# A minibinder against antibiotic biosynthesis monooxygenase

Target, from Gammaproteobacteria: MMISVFAVMIAKAGKKQQVLEIARANLNTVRAEQGCHEYRLVEDASDAGAFQKKLGEESFAFIEQWESMVALEAHLTTPHMQAYAKNTKDLLEDSAIYVMQSAD

Starting binder: NEDEEVSAEELEEMIRTLEKLLAELKPYEKDPLVRFVMFILEALIKRIERAARAMREAGEPSPAQRAKARRARRVFRSLAAFTRELLRELRNQ

Structure prediction before any mutation:
């Protein structure tokens, strides 16, 4: 079953761009993983109007699609994701990870 | 020795170690970072359980199963070290 992930990263004040640089460096490696169907960095759009609920000025998110829960578990346990966690732990204030499946 | 073969028994010992680390993190689970690390540890346990089961069912592990077990050991060593450092930091707060 396809697994969708929306992972919000909340950087410490002034640290968002440092976290993004680390995340950007990882994109091609993650996209090459077995079972990765989508892996993208997103942030608040600049002109979405009053309807927009904001992630926040020090925040960004990952939008991800994985072939299965097994593929997501393999992703989370790769050396490059361990490196990401290690390199960002002192730059992040918080995170919110949503793991979702089809409701169709 | 990273080149040494990994037995199903060694994989099962790694699972027990990861379960112990989860128990040590649990008092800190209100911290969102701790919950994320616990989720990663649970993912690794499931990965290692599948590898150990496959090896025991095969009787004589294939080259692919042996390689998968060695990769799991490398991941285990790295993640366990990271988790122990996190625990040291949490305990010093």
């Amino acid at each position: 079953m396809m697994i969708s992930v929306f992972a919000v990263m909340i950087a410490k004040a002034g640290k968002k761009q440092q976290v993004l640089e680390i995340a950007r460096a990882n994109l091609n490696t993650v996209r090459a993983e077995q079972g990765c169907h989508e892996y993208r960095l997103v942030e608040d759009a600049s002109d979405a109007g009053a309807f927009q609920k904001k992630l926040g000025e020090e925040s960004f998110a990952f939008i991800e699609q994985w072939e299965s829960m097994v593929a997501l578990e393999a992703h989370l346990t790769t050396p490059h994701m361990q490196a990401y966690a290690k390199n960002t732990k002192d730059l992040l204030e918080d995170s919110a990870i949503y793991v979702m499946q089809s409701a169709d | 020795n990273e080149d040494e073969e990994v037995s199903a028994e060694e994989l099962e010992e790694m699972i027990r170690t990861l379960e112990k680390l989860l128990a040590e993190l649990k008092p800190y689970e209100k911290d969102p970072l701790v919950r994320f690390v616990m989720f990663i540890l649970e993912a690794l346990i499931k990965r290692i359980e599948r590898a150990a089961r496959a090896m025991r069912e095969a009787g004589e592990p294939s080259p692919a199963q042996r390689a998968k077990a060695r990769r799991a050991r490398r991941v285990f060593r790295s993640l366990a070290a990271f988790t122990r450092e996190l625990l040291r930091e949490l305990r010093n707060q």

All structures and binding outcomes below were predicted by computation, and none was measured.

## Binder helices 2 and 3

The first candidate, the L44F form of the binder, was predicted to grip the target far less tightly than the starting design, which remained the template. Leu44, in helix 2, had rested against target Thr77. With phenylalanine there, the binder could not be placed reliably, perhaps because the rigid ring lacked room.

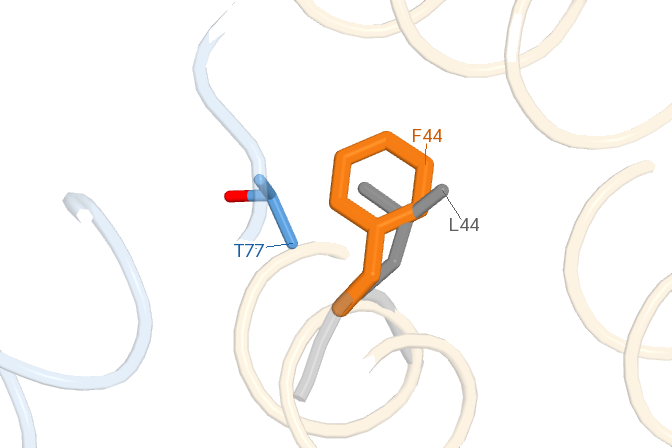
L44F laid onto the earlier pose near target Thr77, with the old side chain gray, the new one orange and target residues blue. Throughout, dashed lines are the polar contacts of just the one model drawn; the discussion ignores those that don't recur across predictions.

With F82W introduced in helix 3, predicted affinity rose sharply. Phe82 had touched target Lys86 and Lys89, whereas Trp82 lay against Gln82, Ala85 and Lys86. The broader indole probably covered this target helix better, outweighing the loss of a salt bridge from binder Glu89 to target Lys89. This candidate became the template.

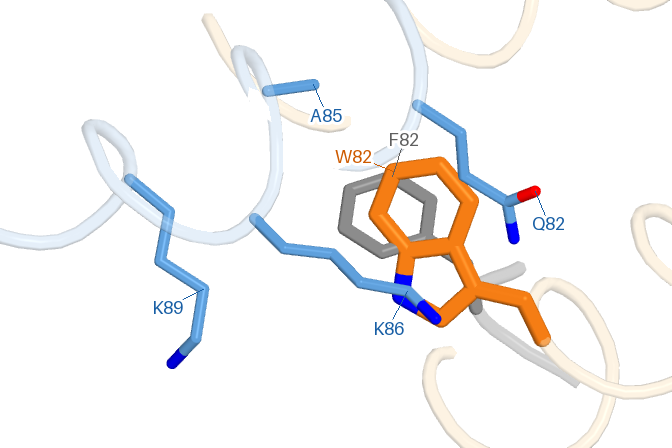
F82W with target Gln82, Ala85, Lys86 and Lys89.

Together, R35Y, L44Y and R50Q greatly lowered predicted binding and were dropped. In the template's helix 2, Arg35 had paired with target Asp94, Leu44 had met Thr77, and Arg50 had touched Val70 while pairing with Glu73. The candidate gave no trustworthy bound structure. Lost charge pairing and another ring at position 44 were both plausible causes.

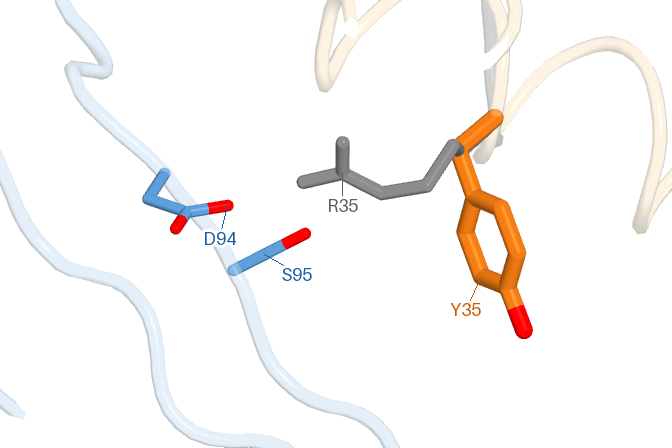
R35Y laid onto the earlier pose, beside target Asp94 and Ser95.

## Helix 2 and the target's strands and helices

The P32Q variant was predicted to engage the target more strongly than the template did, and replaced it. Pro32 had only leaned on target Asp94. Gln32 kept that contact, reached Leu92 and hydrogen-bonded to Ser95 in a target strand. Its flexible amide, offering a bond that proline's ring cannot make, likely explained the gain.

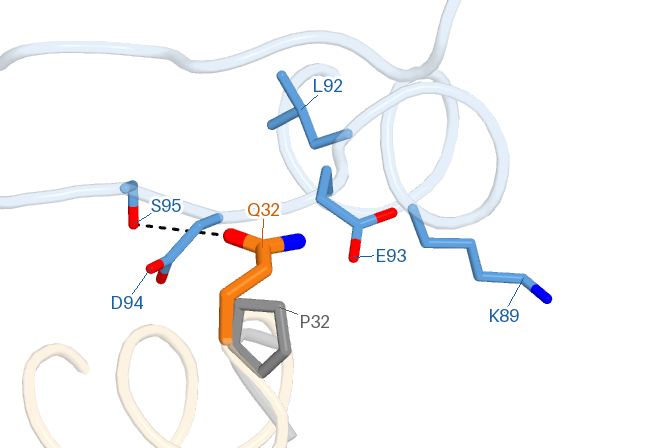
P32Q with target Lys89, Leu92, Glu93, Asp94 and Ser95.

The R35K form gripped far less tightly in the prediction and was set aside. Binder Arg35 had formed a salt bridge with target Asp94, but Lys35 found no lasting partner. A new hydrogen bond from binder Arg47 to the target's Thr77 backbone did not compensate. Positive charge alone seemed insufficient without arginine's reach and forked tip.

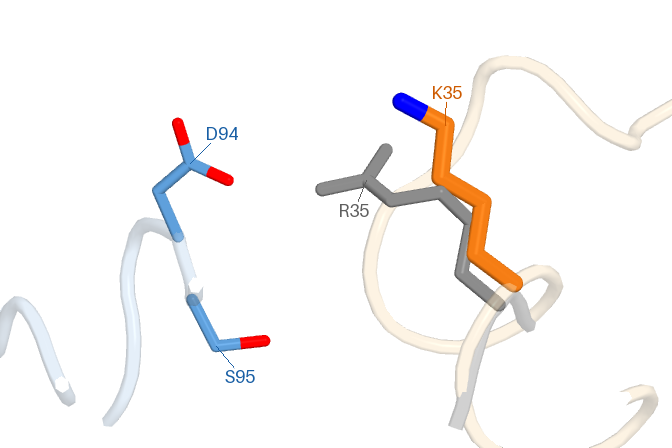
R35K with target Asp94 and Ser95.

With I40A introduced, computed affinity held about steady, and the template stood. Either side chain only grazed target Leu76 and Thr77, which may be why trimming it mattered little. Binder Phe36 lost touch with target Ile97, and binder Leu79 with target Gln82, at no clear cost.

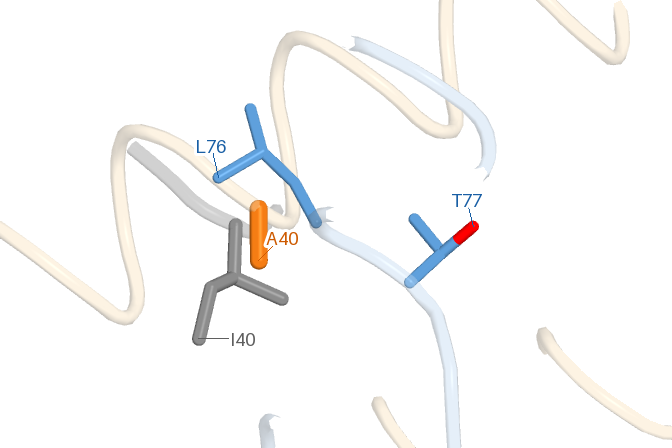
I40A with target Leu76 and Thr77.

Next, A43I lowered predicted binding steeply and was not kept. Binder Ala43 had fitted against target Glu73 and Leu76, while Ile43 met only Glu73. Binder Leu44, Lys46 and Arg50 lost their packing against target Thr77, Glu73 and Val70, respectively, although binder Glu89 regained its bridge to target Lys89. Isoleucine branches close to the backbone and may have wedged the helices apart.

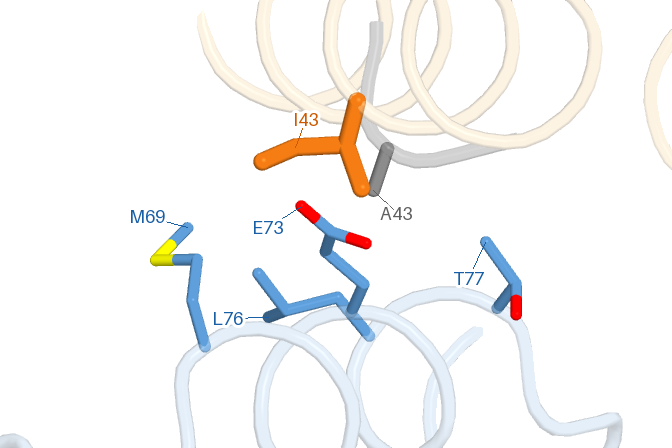
A43I with target Met69, Glu73, Leu76 and Thr77.

The variant combining L33E, A43L and R47S engaged the target more strongly than the template in the prediction, and all three mutations were carried forward. Binder Leu33 had touched target Lys89; Glu33 added Ala85 and a salt bridge to Lys86. Leu43 kept target Glu73 and exchanged Leu76 for the hydrophobic Met69 and Leu72. Ser47 hydrogen-bonded to target Glu73, where Arg47 had bonded to Thr77.

The pose also shifted. Binder Asp31 paired with target Lys89, Gln32 left target Asp94 and Ser95 for Lys89 and the Glu93 backbone, and binder Phe39 came off target Leu76. Better charge matching and hydrophobic burial could both have helped, but this candidate did not separate the mutations' effects.

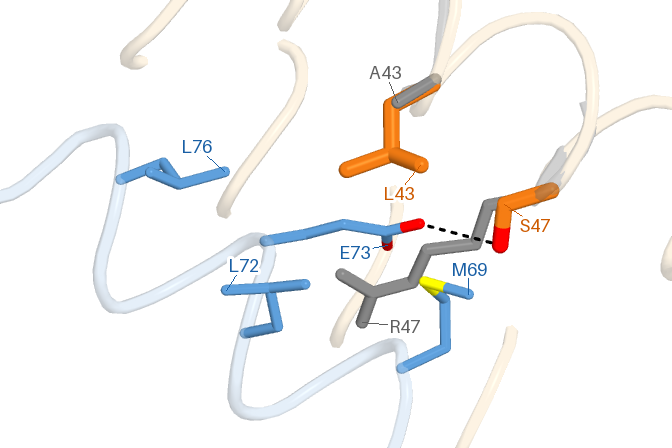
A43L and R47S with target Met69, Leu72, Glu73 and Leu76, the old binder laid onto the new pose.

The E33R form was expected to grip far less tightly than this new template and was discarded. Arg33 still touched target Ala85 and Lys89 but lost the bridge to Lys86. Binder Asp31 and Gln32 also gave up their new contacts. A positive side chain was probably a poor match for the target's lysines.

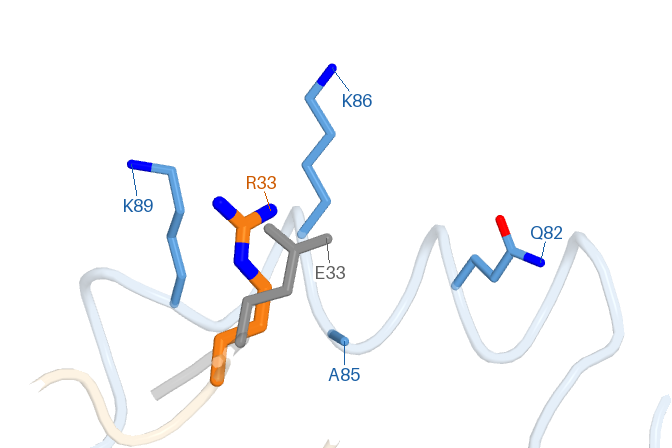
E33R with target Gln82, Ala85, Lys86 and Lys89.

## Along helix 3

Here R88A lowered modelled binding by a wide margin, so the template kept Arg88. Neither side chain made sustained contact with the target, and the only loss was between binder Leu43 and target Leu72. The contacts did not explain so large a drop.

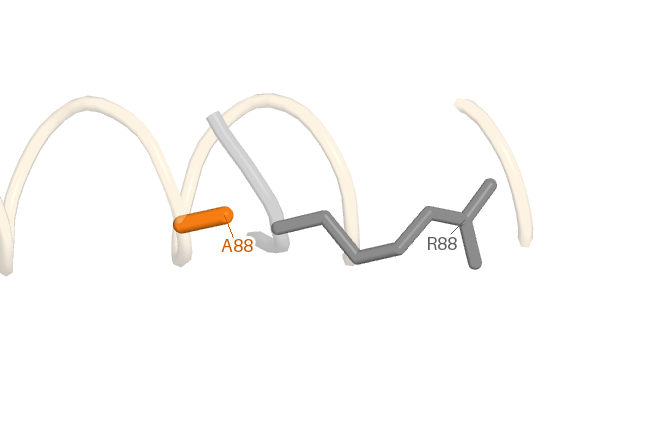
R88A, with no target residue near enough to draw.

The V75T variant was computed to engage the target about as strongly as the template and was not adopted. Binder Val75 had sat against target Glu73 and Ala74. Thr75 kept only Glu73, and binder Leu43 again lost target Leu72. Threonine's similar shape may have made its added polarity tolerable.

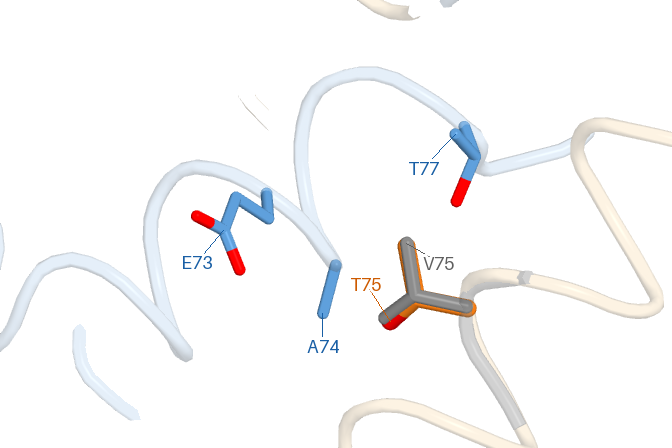
V75T with target Glu73, Ala74 and Thr77.

The N92A form was predicted to grip about as tightly, leaving the template unchanged. Neither asparagine nor alanine held a target contact from this spot near the binder's C-terminus, consistent with a neutral mutation.

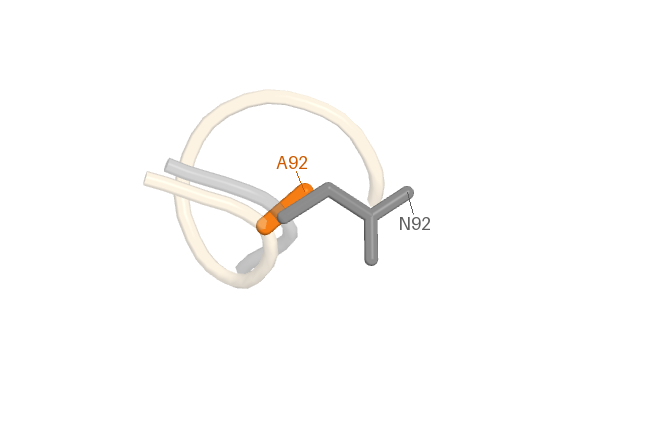
N92A, with no target residue within drawing range.

## Facing the target's lysines and Thr77

With E33Q, L43I and L44K introduced, predicted affinity fell heavily, and none was retained. Gln33 touched target Lys89 and hydrogen-bonded to the Ala85 backbone but, being neutral, could not keep the Lys86 salt bridge. Ile43 held target Met69 and Glu73 but lost Leu72. Lys44, like the leucine it replaced, only brushed target Glu73. Binder Asp31 lost target Lys89, Gln32 returned to target Asp94 and Ser95, and binder Phe39 regained target Leu76. No single mutation could be blamed.

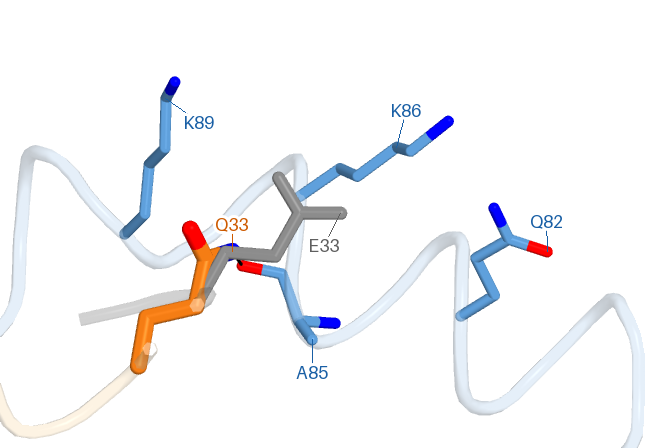
E33Q with target Gln82, Ala85, Lys86 and Lys89.

In helix 2, I40F lowered computed binding and was left out. Ile40 had contacted target Leu76, and Phe40 reached Glu73 and Thr77 as well. Binder Ser78 settled against target Thr77, but binder Leu43 lost target Glu73, and Val75 lost target Glu73 and Ala74. The ring apparently won its contacts at its neighbours' expense.

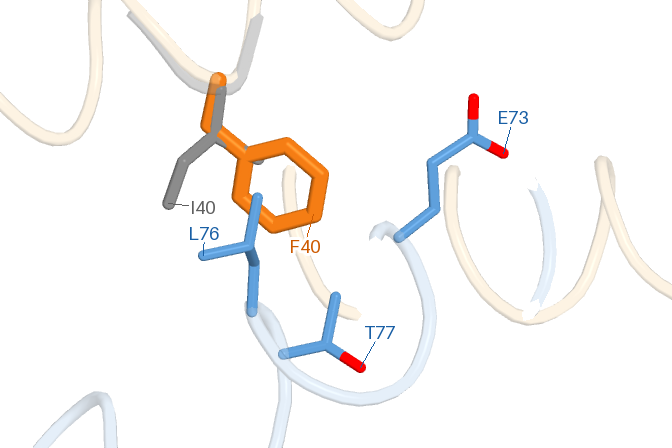
I40F with target Glu73, Leu76 and Thr77.

The E33A variant was modelled as engaging the target far less strongly than the template, which stayed in place. Ala33 touched only target Lys89, losing Ala85 and the Lys86 salt bridge. Binder Asp31 lost its own bridge, while Gln32 and Phe39 resumed their older contacts. Taken with E33R, this suggested that glutamate's negative charge supported the surrounding network.

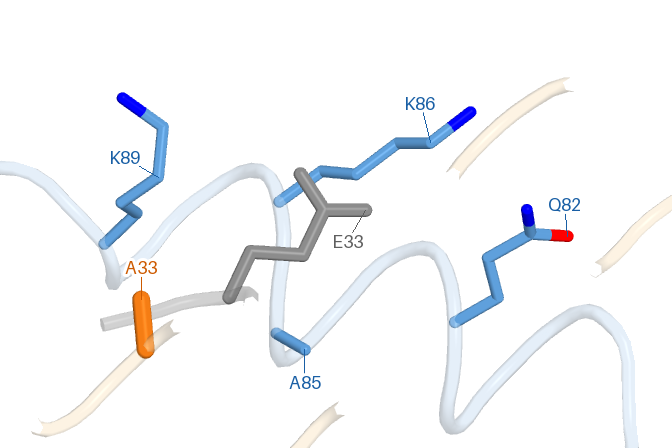
E33A with target Gln82, Ala85, Lys86 and Lys89.

The S78N form had about the same predicted grip and was not taken forward. Ser78, in binder helix 3, had hydrogen-bonded to the target's Thr77 backbone, whereas Asn78 merely skimmed Thr77 and Gln82. That bond seemed to contribute little.

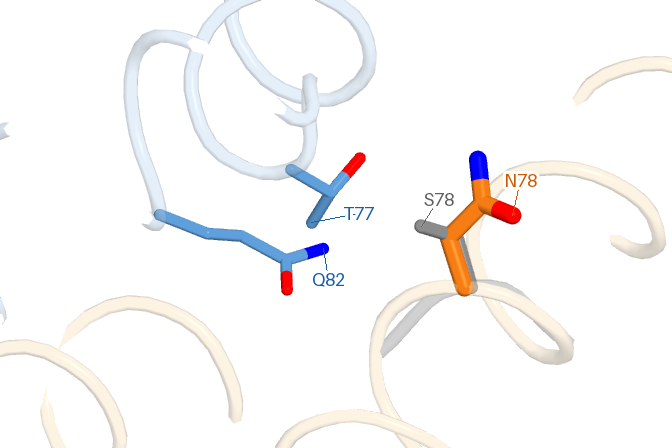
S78N with target Thr77 and Gln82.

## The whole interface

The best design carried P32Q, L33E, A43L, R47S and F82W. It was predicted to bind far better than the starting design, with a confidently modelled interface.

Final binder: NEDEEVSAEELEEMIRTLEKLLAELKPYEKDQEVRFVMFILELLIKSIERAARAMREAGEPSPAQRAKARRARRVFRSLAAWTRELLRELRNQ

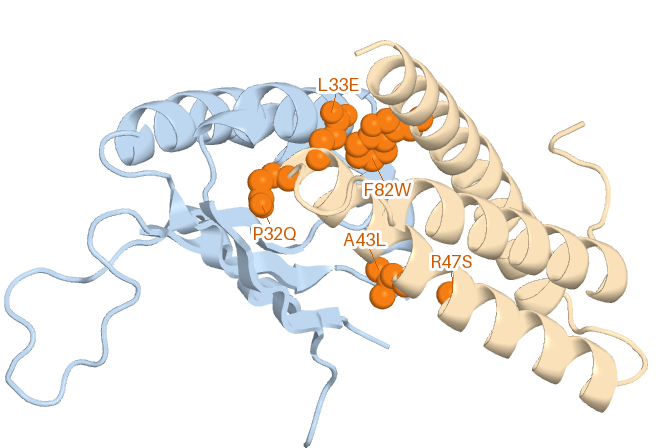
The final complex, with the target pale blue, the binder pale orange and side chains that differ from the start as orange spheres.

The predictions favored matched charges around the start of binder helix 2: glutamate at 33 for target Lys86, and arginine at 35 for target Asp94. Glutamine was preferred to proline at 32, and tryptophan to phenylalanine at 82, over target Gln82 and Ala85. Leucine at 43, against target Met69 and Leu72, and serine at 47, bonded to target Glu73, were favored as a set with Glu33. Binder Asp31 and Glu89 also paired with the target's lysines, and Phe36 and Phe39 together covered target Leu76, Ile97 and Val99, though these binder positions were never varied.

The predictions tolerated alanine at 40 in the earlier pose, threonine at 75, asparagine at 78 and alanine at 92. They favored avoiding aromatic rings at 40 and 44, isoleucine at 43, lysine at 35, loss of the negative charge at 33 and, for unclear reasons, alanine in place of Arg88.